# Tuning a minibinder against a HicB antitoxin

The target is a bacterial HicB family antitoxin from a type II toxin-antitoxin system.

Target sequence: MGTLKYKRYEGTAEVDMDRCVCRGKILFINDLVIYEAESPAALKKAFEEAVDDYIETCAELGREPKKPLKGQFNVRISPELHKDASLRAIHDGITLNELVGKAISAFVHSGAEVNYNYHYVSVAQSDNNFNTWLSSPYTGTQFFEGTAHATAN

Starting binder: NNPGGSGLAWFRIRGGKLSFLVIYDGKPFRVYFIPRPSLSEDQKLERFLEILREEYELLDPEEEDERELRNAVGVAIRALEEIIEERRRRAQ

This is the structural model for those sequences.
């Protein structure tokens, strides 16, 4: 597998070979939680710390920590693949949506391995722990609106 | 008043972690980074900004749930840019 698991949370584990560092993020949440480390073992520990902190923070904020997948998402494919898939759906008498669902199910469930020739770095050892959350805003800095006002002109 | 959504961000560095709490359109979002311990304080900030910009581009503005998080990450990016610039001015 390609994911870390801890306390029912999953996270990615990727290696940047150019920087020689490991990086990941917690999956299936409505927040952005990123962790980075010098080794796979340290990355696993950082992930576990991130999960523990996320759980504590969500409880303090009274917020649901994990968002359910809805089964709807966007995908971008080449125009040629889009055409080929549409033609195949017509030939088979199904909608393009049904064809995509069948294709995803076949790939995910049948164990068919598409050989991408990617390397995945194995785990090593690590040790660390401490954390604190401050609730105070950063002083002396103006924090900005996340989306521009449509400026009236 | 729909395009005029606004956000507030609180930034903190504690225990080797960098985090924002962003309130956007009344909803809280956490934007959080556990950096490599080998980075200096300034390197941690710059790395965080780099990562946020990458994640911002990966979030799909056409998906409702991702759009909201994307907007919150955008607030964090702008706040972090301001923080880095202010630190540069103070270091002069």
């Amino acid at each position: 597998m390609g994911t870390l698991k801890y306390k029912r949370y999953e996270g990615t584990a990727e290696v940047d070979m150019d920087r020689c560092v490991c990086r990941g993020k917690i999956l299936f949440i409505n927040d952005l939680v990123i962790y980075e480390a010098e080794s796979p073992a340290a990355l696993k520990k950082a992930f576990e710390e991130a999960v523990d902190d996320y759980i504590e923070t969500c409880a303090e904020l009274g917020r649901e920590p994990k968002k359910p997948l809805k089964g709807q998402f966007n995908v971008r494919i080449s125009p040629e693949l889009h055409k080929d898939a549409s033609l195949r759906a017509i030939h088979d008498g199904i909608t393009l949506n049904e064809l995509v669902g069948k294709a995803i199910s076949a790939f995910v469930h049948s164990g068919a391995e598409v050989n991408y020739n990617y390397h995945y770095v194995s785990v090593a050892q690590s040790d660390n722990n401490f954390n604190t959350w401050l609730s105070s805003p950063y002083t002396g800095t103006q924090f900005f609106e996340g989306t521009a006002h449509a400026t009236a002109n | 008043n729909n395009p005029g959504g606004s956000g507030l961000a609180w930034f903190r560095i504690r225990g080797g972690k960098l985090s924002f709490l962003v309130i956007y359109d009344g909803k809280p979002f956490r934007v959080y980074f556990i950096p490599r311990p080998s980075l200096s304080e300034d390197q941690k900030l710059e790395r965080f900004l780099e990562i946020l910009r990458e994640e911002y581009e990966l979030l799909d503005p056409e998906e409702e749930d991702e759009r909201e998080l994307r907007n919150a990450v955008g607030v964090a990016i702008r706040a972090l840019e301001e923080i880095i610039e202010e630190r540069r001015r103070r270091a002069q």

All structures and effects on binding described here are a prediction model's guesses, presumably sensible but not measured.

## Round 1: Position 65

Changing the binder from D to E at position 65, in its second helix, leaves computed binding about level. The longer acid still rests against target K67, and its salt bridge moves from target K70 to K67, apparently an even trade. The starting design remains the reference, the best design so far.

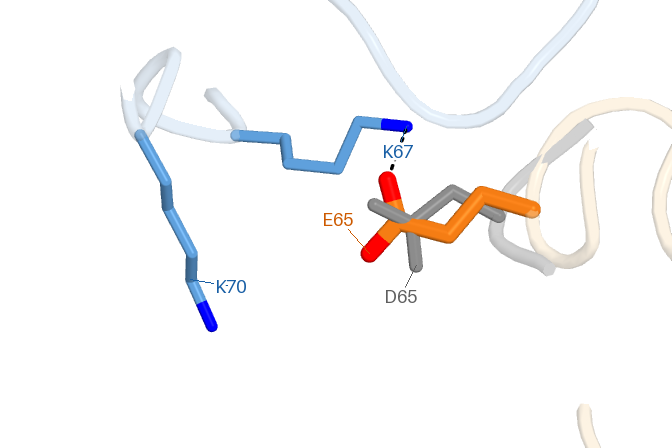
D to E at position 65 beside target K67 and K70, with the old side chain gray, the new one orange and target residues blue. Dashes in these pictures mark polar contacts in a single prediction; some don't hold up in repeat predictions, and the text doesn't count them.

## Round 2: Positions 32 and 34

Two changes in the binder's third strand, Y to K at position 32 and I to V at position 34, are together expected to enhance affinity. Both positions keep their backbone hydrogen bonds to the target strand running from L32 to E36, and the smaller valine still sits against target Y35 and A50.

The lysine adds contact with target T57 and a salt bridge to target D53, while binder K17 loses its own bridge to that acid. A polar side chain may suit this spot better than an aromatic ring, though the valine could also contribute. Both changes enter the reference.

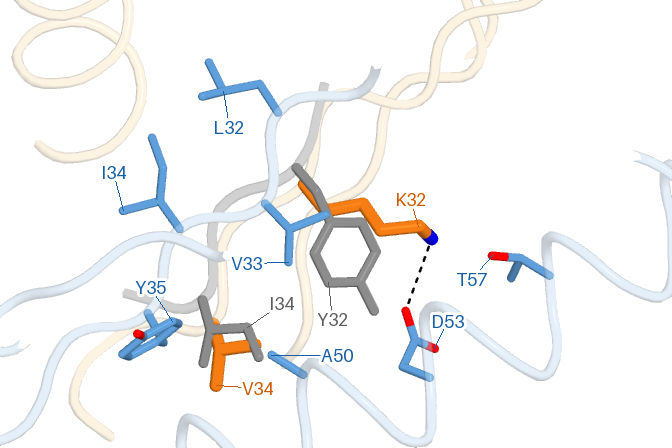
Y to K at position 32 and I to V at position 34, with target L32 through Y35, A50, D53 and T57.

## Round 3: Positions 36 and 62

With R to H at position 36 and E to L at position 62, both in binder loops, computed binding goes down. Histidine stays against target V21, A37 and E38 but, being shorter and mostly neutral, gives up the salt bridge to target E36. The leucine gains contacts with target N74 and R76, so the lost bridge seems the likelier cause. Neither change is kept.

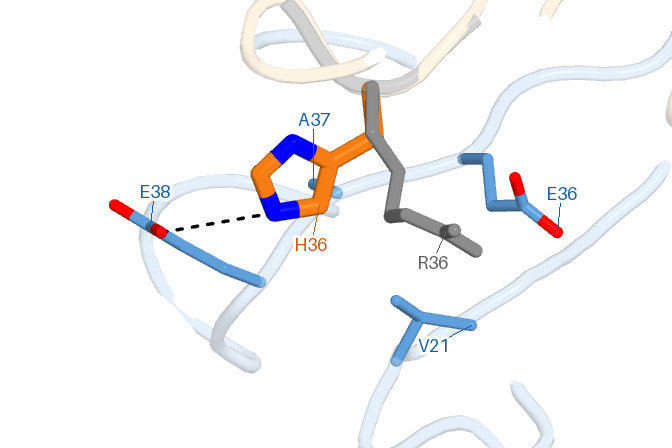
R to H at position 36, with the old binder overlaid on the new pose near target V21, E36, A37 and E38.

## Round 4: Positions 2 and 79

N to F at position 2 and A to F at position 79 score about level with the reference. Neither the N-terminal loop site nor the second-helix site holds a lasting contact with the target, before or after. The reference stands.

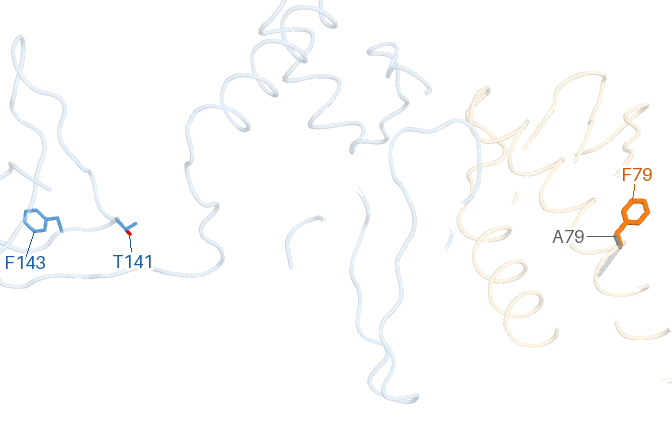
A to F at position 79, with target T141 and F143.

## Round 5: Position 32

K to Q at position 32 makes little difference to predicted affinity. Glutamine preserves the strand pairing and replaces the salt bridge to target D53 with a hydrogen bond. This suggests that a polar partner for that acid is enough, even without a charge. The reference keeps lysine.

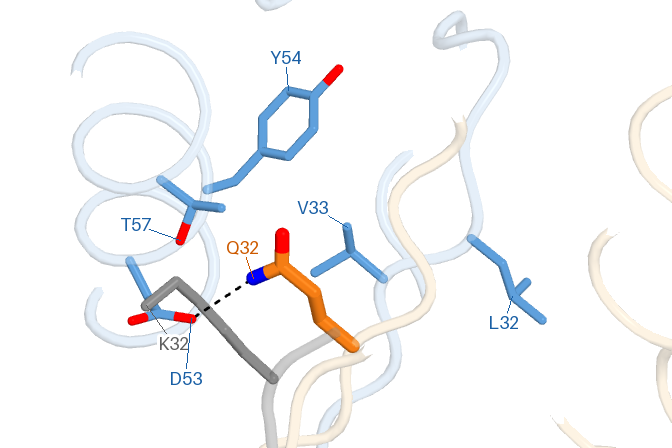
K to Q at position 32, with target L32, V33, D53, Y54 and T57.

## Round 6: Positions 47 and 69

R to L at position 47 and L to I at position 69 are strongly disfavored by the calculation. In the first helix, the new leucine still touches target R19 but cannot replace arginine's salt bridge to target E36. In the second, isoleucine meets target N30 instead of D31.

Binder E54 also loses its bridge to target R23. Lost charge pairing is a plausible explanation, but the effects of the two changes cannot be separated. Both are dropped.

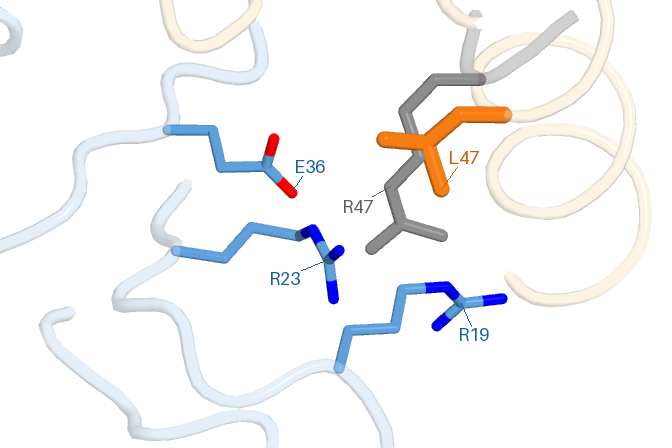
R to L at position 47, with target R19, R23 and E36.

## Round 7: Positions 2 and 3

After N to W at position 2 and P to T at position 3, computed binding is essentially unchanged. These N-terminal residues have no stable hold on the target in either version, so even a large tryptophan seems to add nothing. The reference stays.

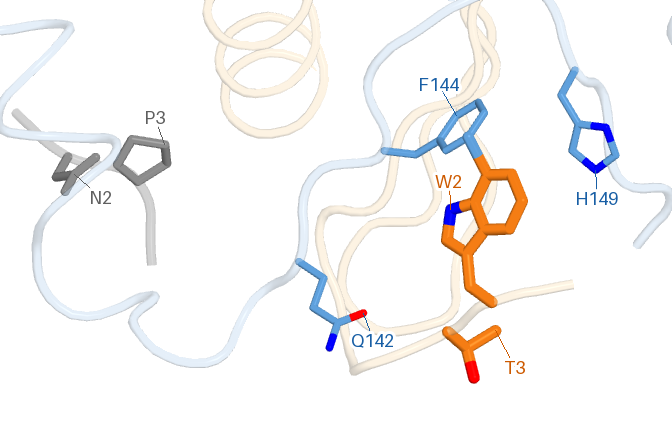
N to W at position 2 and P to T at position 3, with the old binder overlaid on the new pose near target Q142, F144 and H149.

## Round 8: Positions 36 and 75

R to G at position 36 and V to Y at position 75 are expected to reduce affinity. Arginine lies across target V21, E36, A37 and E38 and pairs with the charge of E36, whereas glycine only grazes that glutamate. Position 75, in the second helix, makes no consistent contact either way, which points to the missing arginine. The pair is set aside.

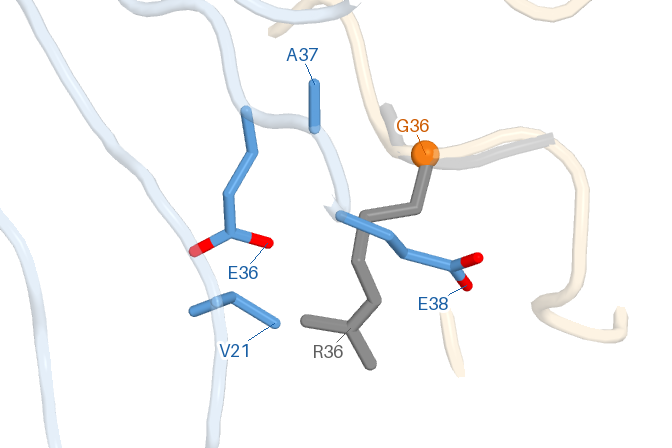
R to G at position 36, with target V21, E36, A37 and E38.

## Round 9: Positions 10 and 12

The calculation is indifferent to W to F at position 10 combined with R to N at position 12. In this reference, these first-strand residues offer only a glancing contact between binder R12 and target T57, and losing it appears to cost little. Neither change carries forward.

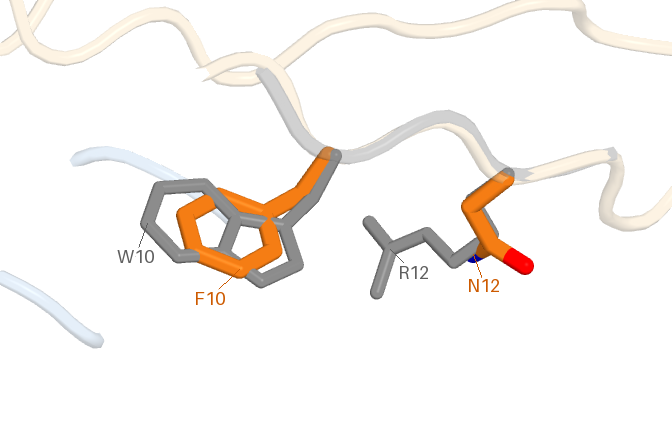
W to F at position 10 and R to N at position 12, with no target residue near enough to draw.

## Round 10: Position 54

E to Q at position 54, in the first helix, scores on a par with the reference. The salt bridge to target R23 becomes a hydrogen bond, so a neutral amide of similar size seems an adequate partner. Glutamate stays.

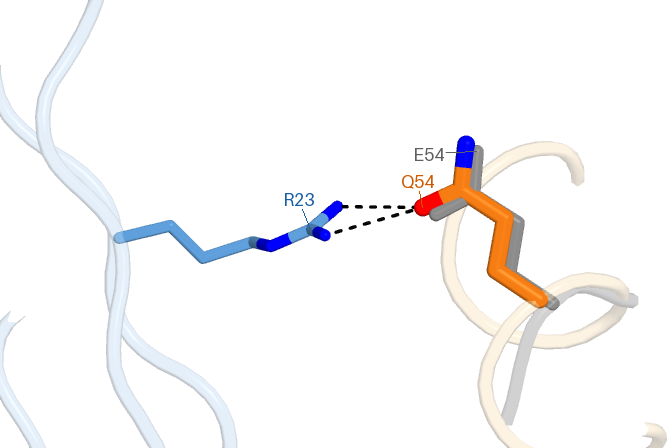
E to Q at position 54, with target R23.

## Round 11: Positions 8 and 17

With L to S at position 8 and K to R at position 17, computed binding goes up. On the second strand, lysine merely touches target D53, while arginine forms salt bridges with both E49 and D53. These acids lie one turn apart on a target helix, a spacing that suits arginine's broad charged tip.

Position 8, in the first strand, has no regular target contact before or after. Arginine is therefore the likelier contributor, although it is not tested alone and binder R30 also gains contact with target Y54. This pair joins the reference.

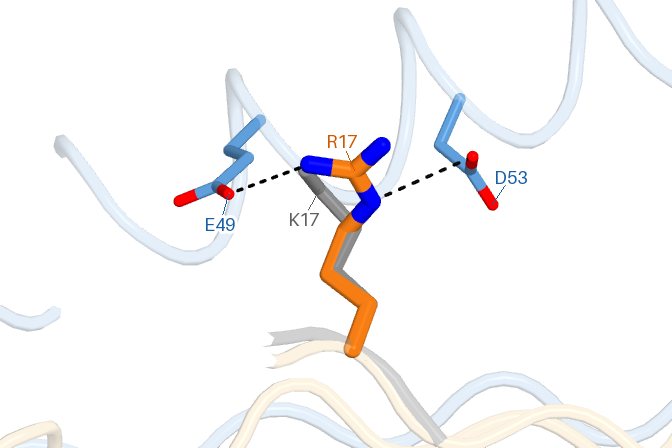
K to R at position 17, with target E49 and D53.

## Round 12: Position 54

E to Q at position 54, now on the updated reference, again leaves predicted affinity about the same. A hydrogen bond once more replaces the bridge to target R23, supporting the idea that this charge is optional. The change is not adopted.

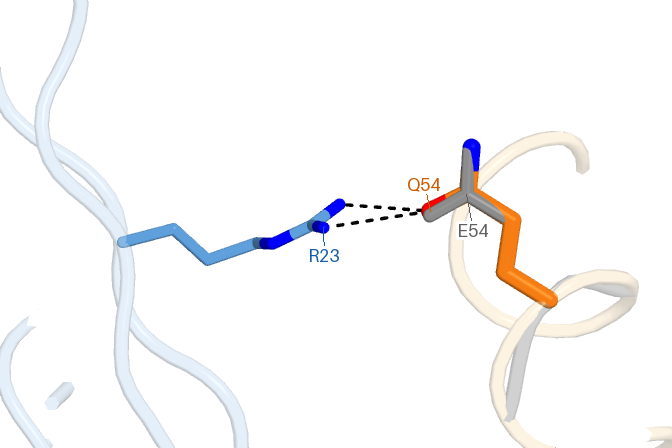
E to Q at position 54, with the old binder overlaid on the new pose near target R23.

## Round 13: Positions 36 and 69

R to Q at position 36 with L to R at position 69 scores far below the reference. Glutamine loses the salt bridge to target E36 and the contact with E38. The new arginine hydrogen-bonds to the target backbone at I29, N30 and D31, but brings its positive charge close to target K67.

Binder R17 also loses its bridge to target E49. Any of these effects could contribute, and both changes are discarded.

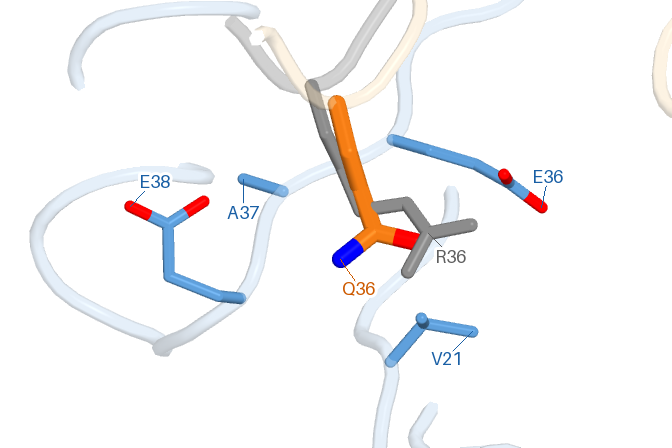
R to Q at position 36, with target V21, E36, A37 and E38.

## Round 14: Positions 36 and 47

R to F at position 36 and R to L at position 47 are expected to reduce affinity sharply. Both arginines form salt bridges with target E36. Their hydrophobic replacements retain much of the packing, and position 36 makes a backbone hydrogen bond to that glutamate, but neither can balance its charge. This probably matters, as may the loss of binder R17's bridge to target E49. The reference holds.

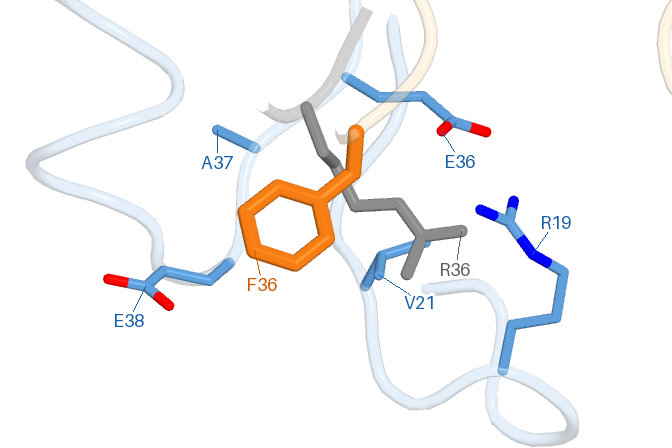
R to F at position 36, with target R19, V21, E36, A37 and E38.

## Round 15: Positions 36 and 47

When R to F at position 36 is paired with R to Q at position 47, computed binding goes down steeply. Glutamine does hydrogen-bond to target E36, yet both bridges to that acid are gone, as is binder R17's bridge to target E49. A neutral partner seems insufficient in this combination, and the arginines stay.

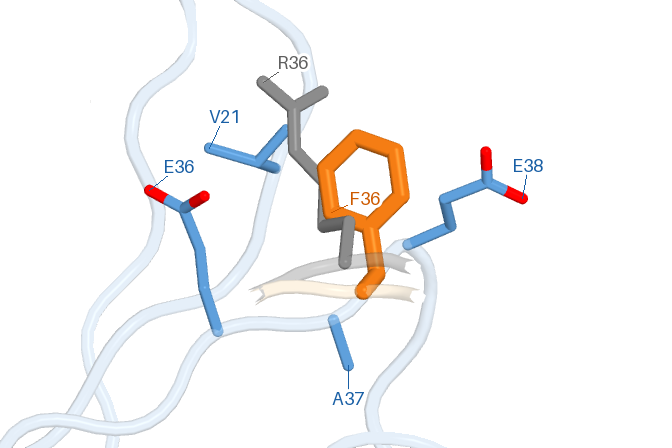
R to F at position 36, with the old binder overlaid on the new pose near target V21, E36, A37 and E38.

## Round 16: Position 30

R to L at position 30, in the third strand, is favored by the calculation. Arginine makes a salt bridge to target D31 and hydrogen bonds to Y54 and T57, but sits near the like charge of target R63.

Leucine keeps the backbone bonds and nestles among target D31, Y54, T57, L61 and R63. A better fit to this partly hydrophobic patch, with less repulsion, presumably outweighs the lost polar contacts. This becomes the reference.

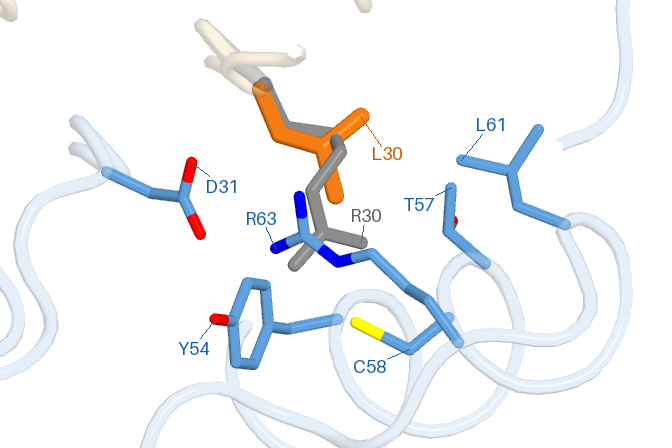
R to L at position 30, with the old binder overlaid on the new pose near target D31, Y54, T57, C58, L61 and R63.

## Round 17: Positions 28 and 45

P to Q at position 28 and L to M at position 45 leave computed binding roughly where it is. In the third strand, proline and glutamine alike only brush the target around D31 and R63. Position 45, in the first helix, has no persistent contact. Neither change is retained.

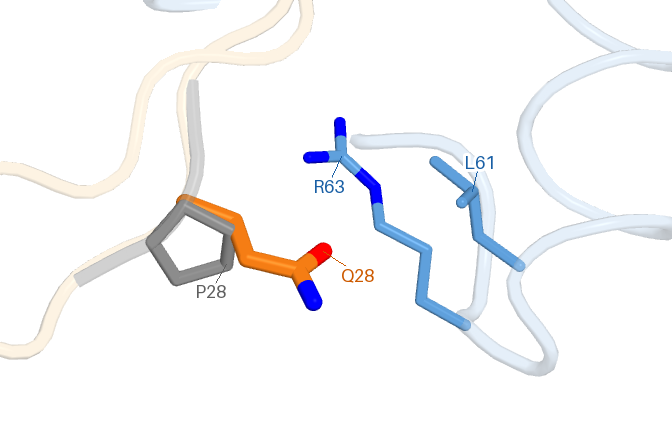
P to Q at position 28, with target L61 and R63.

## What this target wants from a binder

The best design comes from round 16 and scores far above the start in predicted binding. It carries S8, R17, L30, K32 and V34.

Final sequence: NNPGGSGSAWFRIRGGRLSFLVIYDGKPFLVKFVPRPSLSEDQKLERFLEILREEYELLDPEEEDERELRNAVGVAIRALEEIIEERRRRAQ

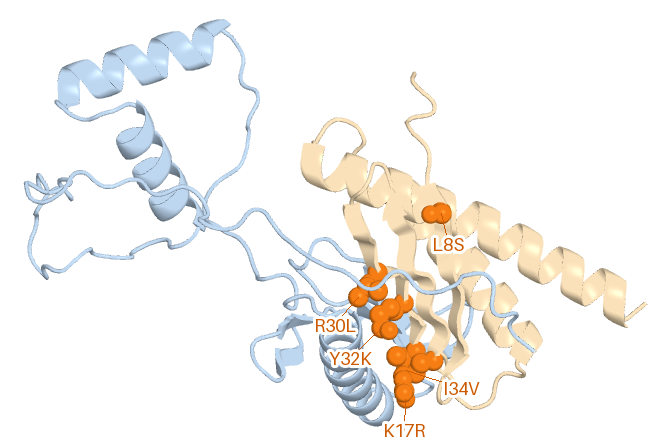
The final complex, with the target pale blue, the binder pale orange and side chains that differ from the start as orange spheres.

The predictions favor a binder that pairs its backbone at positions 30, 32 and 34 with the target strand from L32 to E36. Along that strand, they favor leucine at 30 near target Y54 and L61, lysine or glutamine at 32 facing target D53, and a branched hydrophobic residue such as valine at 34 against target Y35 and A50.

Around this core, the favored designs place arginine at 17 for target E49 and D53, and arginines at 36 and 47 for target E36. Binder E50, E54 and E55 meet target R19, R23 and K25, with glutamine tolerated at 54.

The predictions argue against replacing binder R36, R47 or L69, although each is only changed alongside another residue. They also suggest keeping positive charge away from target R63 and K67, and show no benefit from adding bulky residues where the binder makes no lasting contact.